Substitutions in a nanobody against a Rhodobacterales copper transport protein

The target is a copper transport protein from Rhodobacterales, possibly a single domain of it: MKYLIATLATALSLSAAPAIAHGMLSGSEPTDGEVLTEAPEAVLLEFSEDLEPALSKVTVTDSTGAPVETAAPVTDEGANTLRLDLPEIAPGTYKVDWSVTSVDTHSTSGSYSFTLN

The starting nanobody, numbered sequentially rather than by an antibody scheme, is: QVQLVESGGGLVQAGDSLTLSCAASGRTDSLYGMGWFRQHPGKEREFVASIQLTTRIKYYADSVKGRFTISRDDVKNMVYLQMNSLKPEDTAVYYCAAGTRILGLRGQDDYDYWGQGTQVTVSS

Predicted complex (target, then binder):
């Protein structure tokens, strides 16, 4: 049983690969948990890779679970970004749900929140 | 590329108000953030306020929250810093900054273009 160590080393090297590199949210405005005093005119999301915008979605819901009506997100700020223009929103806490497909064909999703006082 | 020109600095008394202006010219269509930094004598430049030009989200250093307000005039490519309730510790050279980064906007490294600065002096 001298060779169990080699098997463990192989498993660890595979677990270190690339899930972080494939279309992960690298930043947003508002940021997760941010508290604002003025209503934002859009949300911006930045990703670790370029996106397929036709296969990507962003939705915003208010604290009651009702959707905020928006158009489809755009990539005007860069191929690795999504901008979702917002209507005038009331004070409250909002959840941003995102689902993206990167140009490497991986799909990822997540959510964050912000609060408007 | 992009040129930034600050104006509105000067000597004022503690408790006074002052408005700084920053005019951006050149290839301004690539800008996503503008802001203000200040440098006290013998110190590093420190963040004061910024605005993300698409979302309109504003950021303030804790030392100026409630006293300073950043705003923009889209038509004239102007950003303003309204400074109220000025204190002697607000004495510094104020720099306008602009950048092509869409996020962050609180650190010097987030900005690509800088003005030459305008002096604000607040006497007690």
């Amino acid at each position: 049983m001298k060779y169990l160590i080699a098997t463990l080393a192989t498993a660890l090297s595979l677990s270190a690969a690339p899930a972080i590199a494939h279309g992960m949210l690298s930043g947003s405005e508002p940021t997760d948990g941010e508290v604002l005093t003025e209503a934002p005119e859009a949300v911006l999301l930045e990703f670790s890779e370029d996106l397929e915008p036709a296969l990507s979605k962003v939705t915003v819901t208010d604290s009651t679970g009702a959707p905020v009506e928006t158009a489809a997100p755009v990539t005007d700020e860069g191929a690795n970004t999504l901008r979702l223009d917002l209507p005038e929103i009331a004070p409250g806490t909002y959840k941003v749900d995102w689902s993206v497909t990167s140009v490497d064909t991986h799909s990822t999703s997540g959510s964050y929140s912000f609060t408007l006082n | 590329q992009v040129q930034l020109v600050e104006s509105g600095g000067g000597l004022v008394q503690a408790g006074d108000s002052l408005t700084l202006s920053c005019a951006a010219s050149g290839r301004t269509d690539s800008l996503y953030g503008m802001g203000w930094f200040r440098q006290h004598p013998g110190k590093e430049r420190e963040f004061v306020a910024s605005i993300q030009l698409t979302t309109r989200i504003k950021y303030y250093a804790d030392s100026v929250k409630g006293r300073f307000t950043i705003s923009r005039d889209d038509v004239k490519n102007m950003v303003y810093l309204q400074m109220n309730s000025l204190k002697p510790e607000d004495t510094a050279v104020y720099y306008c900054a602009a950048g092509t980064r869409i996020l962050g906007l609180r650190g010097q490294d987030d900005y690509d273009y800088w003005g030459q600065g305008t002096q604000v002096t607040v006497s007690s």

All structures and binding outcomes here are computed; none has been measured.

The first trial is I102V, which the model says weakens the interface. The binder's I102, in CDR3, rests against L44, E77 and T81 of the target, whereas the valine variant cannot be docked with confidence. Valine is only one carbon smaller, so this spot probably needs isoleucine's full reach. The starting design remains the baseline.

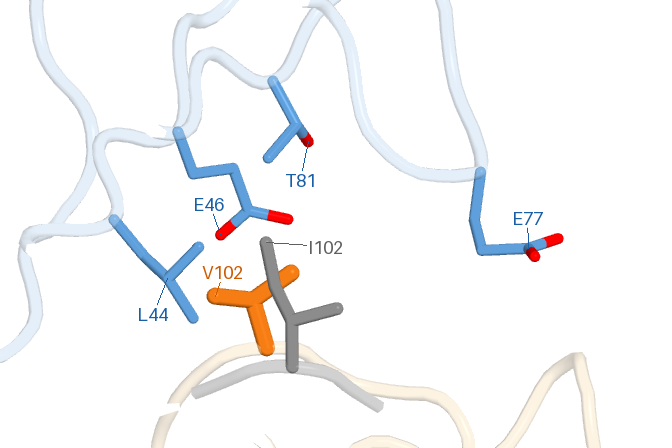
I102V beside target L44, E46, E77 and T81, with the old side chain in gray, the new one in orange and target residues in blue. Dashes in these pictures mark polar contacts in a single prediction; a bond that most other predictions lack is treated as absent in the text.

On this prediction, L103K would make binding much weaker. The neighbouring CDR3 leucine lies across target G27, S28, E29 and E46, and with lysine there no reliable complex emerges. The glutamates might seem to invite a positive charge, but the site appears to value a compact nonpolar group more. Leucine stays.

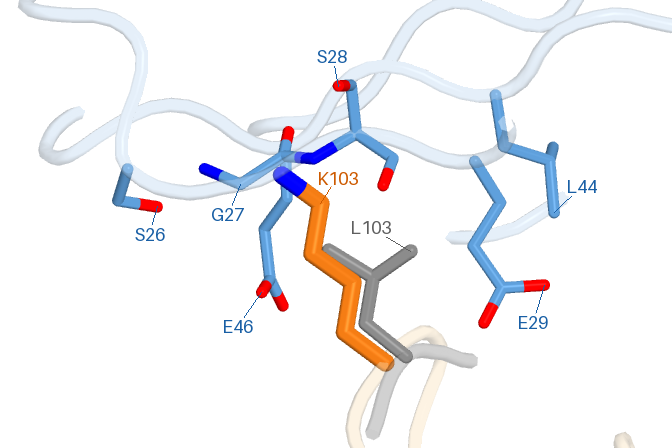
L103K, superimposed on the baseline pose, near target G27, S28, E29 and E46.

For this binder, T54I is predicted to help binding. Threonine at this CDR2 position touches only target R83; isoleucine keeps that contact and reaches L44 too. Replacing a hydroxyl with more hydrocarbon plausibly suits both the leucine and the aliphatic stem of the arginine. The T54I design becomes the baseline.

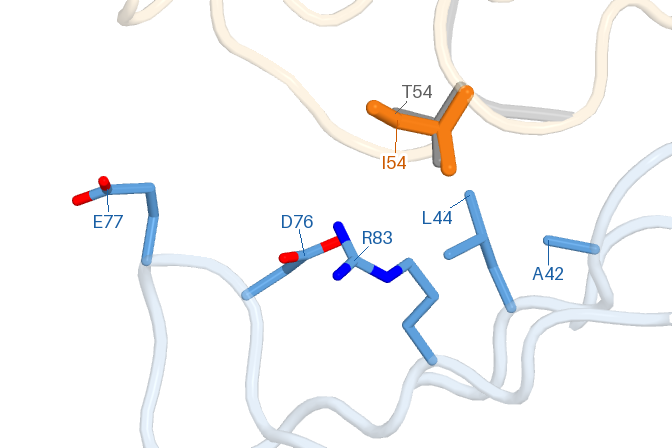
T54I among target residues including L44, E77 and R83.

The model says I54M loosens the interface. Methionine still meets target R83, but trades L44 for D76. The longer, more flexible chain seems to stray toward a carboxylate that offers it little, so shape probably matters here as well as hydrophobicity. Isoleucine is retained.

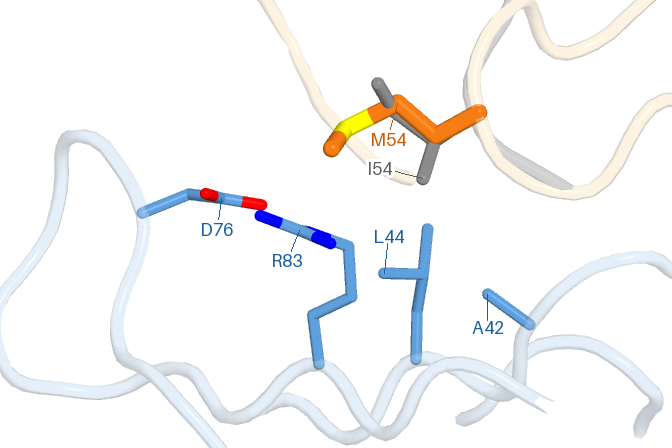
I54M with target A42, L44, D76 and R83.

T55H is expected to make binding far weaker. The binder's T55, also in CDR2, nestles against target E29, A42 and L44 while its backbone hydrogen-bonds to that of E41. The histidine variant has no dependable placement. An imidazole ring may simply be too bulky where the two main chains come so close, and the baseline keeps threonine.

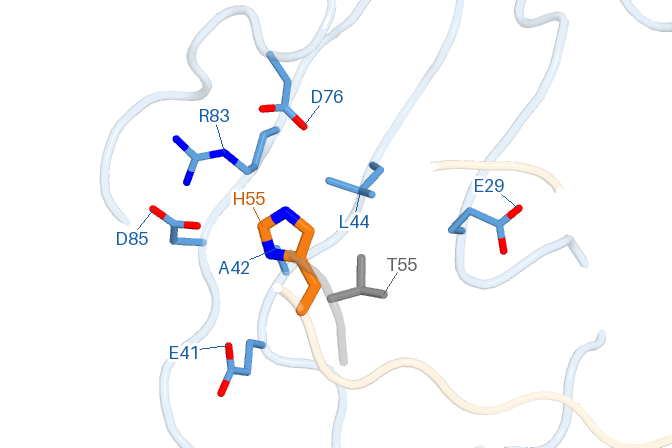
T55H amid target residues including E29, E41, A42 and L44.

R106Y helps binding in the prediction. Neither arginine nor tyrosine at this CDR3 position holds a consistent contact with the target, so local contacts do not explain the gain. Elsewhere, the binder's T55 acquires a hydrogen bond to target E29, and its L103 reaches target L44. The effect may be indirect, through the way the loop settles. The baseline now carries T54I+R106Y.

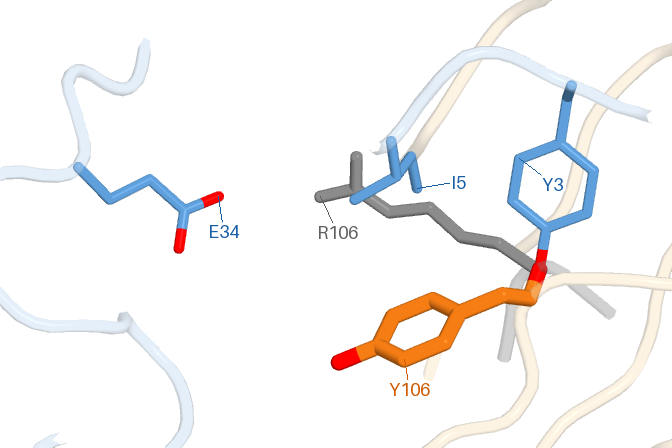
R106Y with target Y3, I5 and E34.

According to the model, Q52R strengthens the interface. The CDR2 glutamine leans on target E29, and arginine keeps that contact while adding a salt bridge, the likely source of the gain. Its neighbours adjust: the binder's I54 and T55 both let go of target L44, and its Y59 gives up a hydrogen bond to E29 and comes to lie against E34. Evidently those losses are affordable. The baseline becomes Q52R+T54I+R106Y.

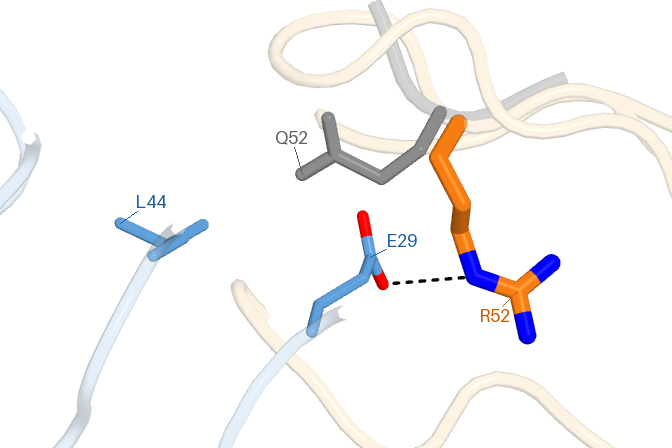
Q52R next to target E29 and L44.

On this prediction, L103E would make binding much weaker. The baseline leucine covers target G27, S28, E29, L44 and E46, while the glutamate variant yields no trustworthy arrangement. A carboxylate would probably be repelled by E29 and E46. Since lysine also fared badly, though, the broader problem seems to be putting any charge in place of this nonpolar contact. The substitution is dropped.

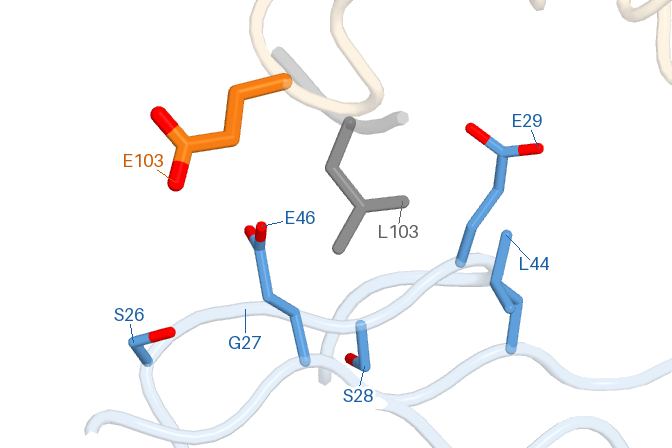
L103E, overlaid on the baseline pose, near target G27, S28, E29, L44 and E46.

For this binder, Y32R is predicted to hinder binding. The CDR1 tyrosine lies against target E77; arginine instead hydrogen-bonds to that residue's backbone, without forming a salt bridge. The binder's T55 picks up target V43 and its I102 picks up E29, but I102 loses T81, and L103 loses S28 and E29. The ring may therefore help keep CDR3 seated, and it is kept.

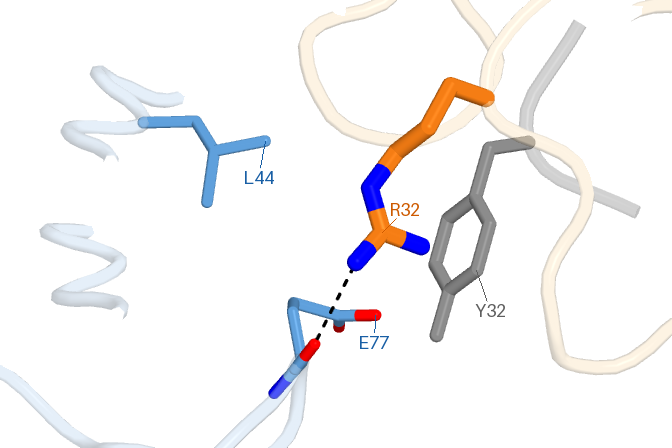
Y32R beside target L44 and E77.

The model says Y106T weakens the interface. In the current baseline the tyrosine just grazes target T31. Threonine makes no lasting contact, and the binder's L103 slips off target E29. With tyrosine ahead of both arginine and threonine, the aromatic ring may be supporting the loop, although the contacts are too sparse to establish that. Tyrosine remains.

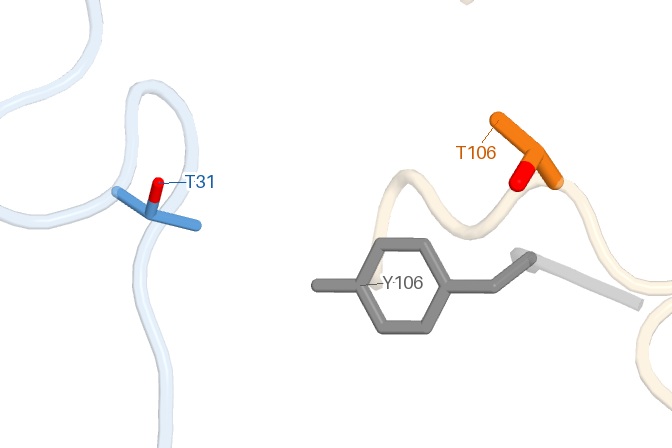
Y106T near target T31.

L103W would be expected to make binding weaker. Tryptophan preserves leucine's contacts with target G27, S28, E29 and E46, and even hydrogen-bonds to E46. However, it touches L45 in place of L44, and the binder's I102 loses target T81. A large uncharged side chain is tolerated better than either charge, but its bulk seems to disturb the fit of the two CDR3 residues. The baseline is unchanged.

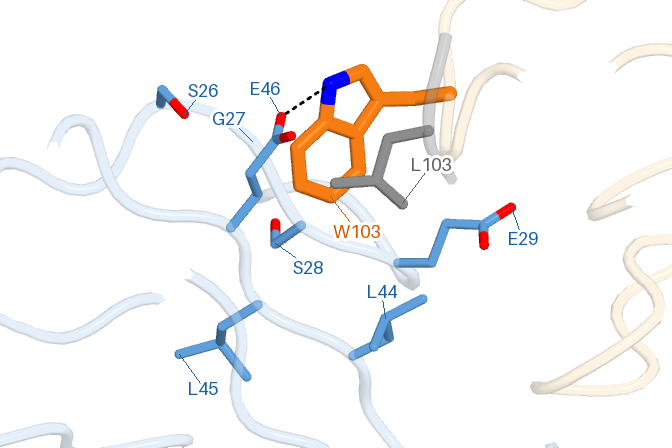
W103 replacing L103, with target residues including E29, L44, L45 and E46.

I102E greatly hinders binding in the prediction. Isoleucine here sits against target L44, E46, E77 and T81, and with glutamate the model cannot settle on a complex. The substitution would remove nonpolar cover from L44 and bring a negative charge close to E46 and E77. Together with the valine result, this suggests a need for both hydrophobicity and sufficient size. Isoleucine stays.

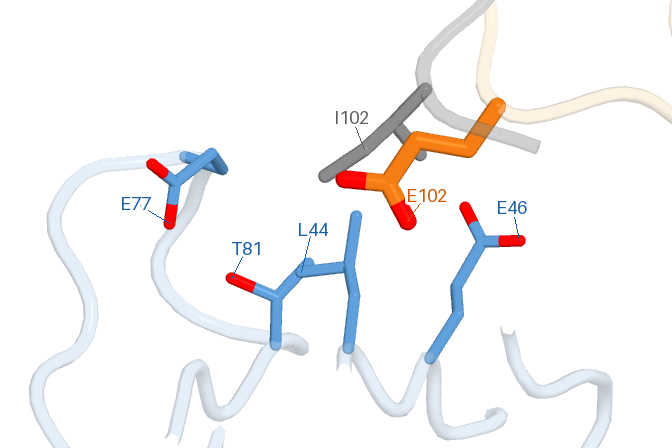
I102E, placed on the baseline pose, with target L44, E46, E77 and T81.

The model says R56G leaves the interface about as strong as before. The CDR2 arginine rests on target E41 without a salt bridge, and glycine only brushes that residue. Meanwhile the binder's framework R72 forms a salt bridge with E41, and its I54 regains target L44, which may offset the missing side chain. With no clear gain, the baseline keeps R56.

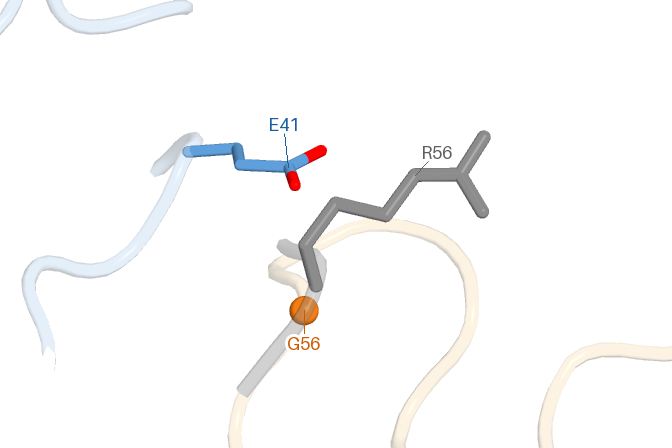
R56G alongside target E41.

On this prediction, R52L would make binding weaker. Leucine still touches target E29 but cannot form arginine's salt bridge. The nanobody shifts on the target, and its I102 loses T81, suggesting that the charge pair helps fix the overall orientation. Arginine is retained.

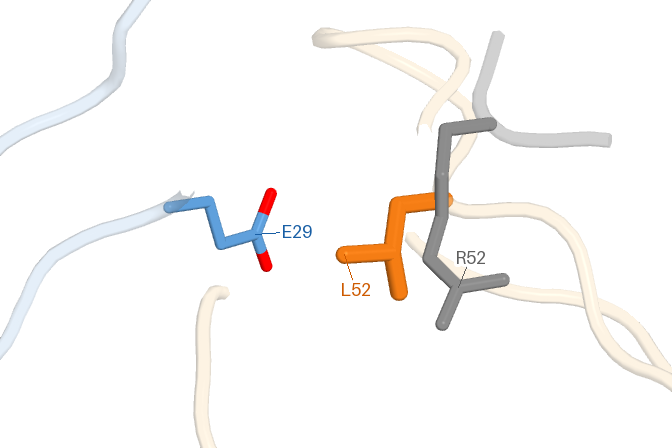
R52L beside target E29.

For this binder, R52V is predicted to hinder binding severely. Where arginine lies against target E29 and pairs with its charge, valine leaves the complex without a convincing geometry. It lacks the charge and is shorter than glutamine or leucine, so it probably loses the reach to E29 as well. It is not carried forward.

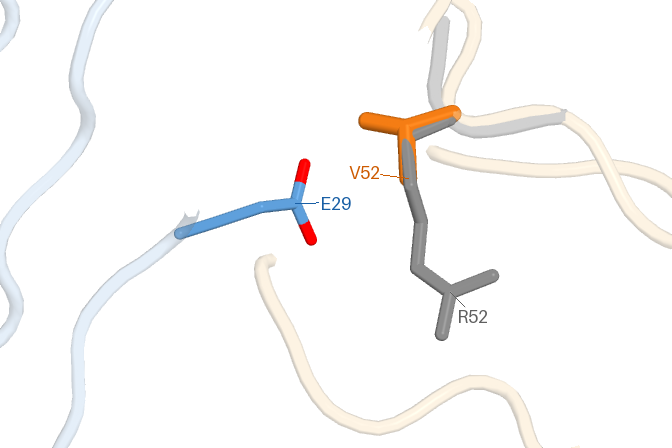
R52V, superimposed on the baseline pose, with target E29.

The best design overall is Q52R+T54I+R106Y, which is predicted to bind far better than the start and has a confidently modelled interface. Its sequence is: QVQLVESGGGLVQAGDSLTLSCAASGRTDSLYGMGWFRQHPGKEREFVASIRLITRIKYYADSVKGRFTISRDDVKNMVYLQMNSLKPEDTAVYYCAAGTRILGLYGQDDYDYWGQGTQVTVSS

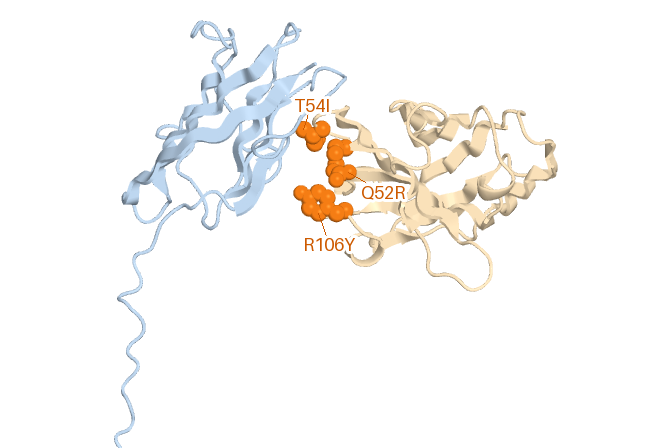
The final complex, with the target in pale blue, the binder in pale orange and the side chains that differ from the start as orange spheres.

The predictions favor a binder that meets this acidic surface with well-placed positive charge and closely fitted nonpolar side chains. In CDR2, that means arginine at 52 to pair with target E29, isoleucine at 54 against E77 and R83, and a small residue such as threonine at 55, which hydrogen-bonds to E29 and the E41 backbone. The binder's I57 lies on target E29, P30, L36 and P40, its K58 pairs with E38, and its Y59 hydrogen-bonds to E34, though these positions were not varied. The side chain at 56 appears dispensable.

In CDR3, the predictions favor isoleucine at 102 and leucine at 103, together covering target L44 and its surroundings. Tyrosine is preferred at 106, probably for indirect reasons, and at 32 in CDR1, against target E77. The changes to avoid are a negative charge or a smaller side chain at 102, either charge or extra bulk at 103, a ring at 55, methionine at 54 and aliphatic residues at 52. A nearby glutamate is not reason enough to add a positive charge: that is predicted to pay at 52, where a salt bridge forms, and to cost binding at 32 and 103.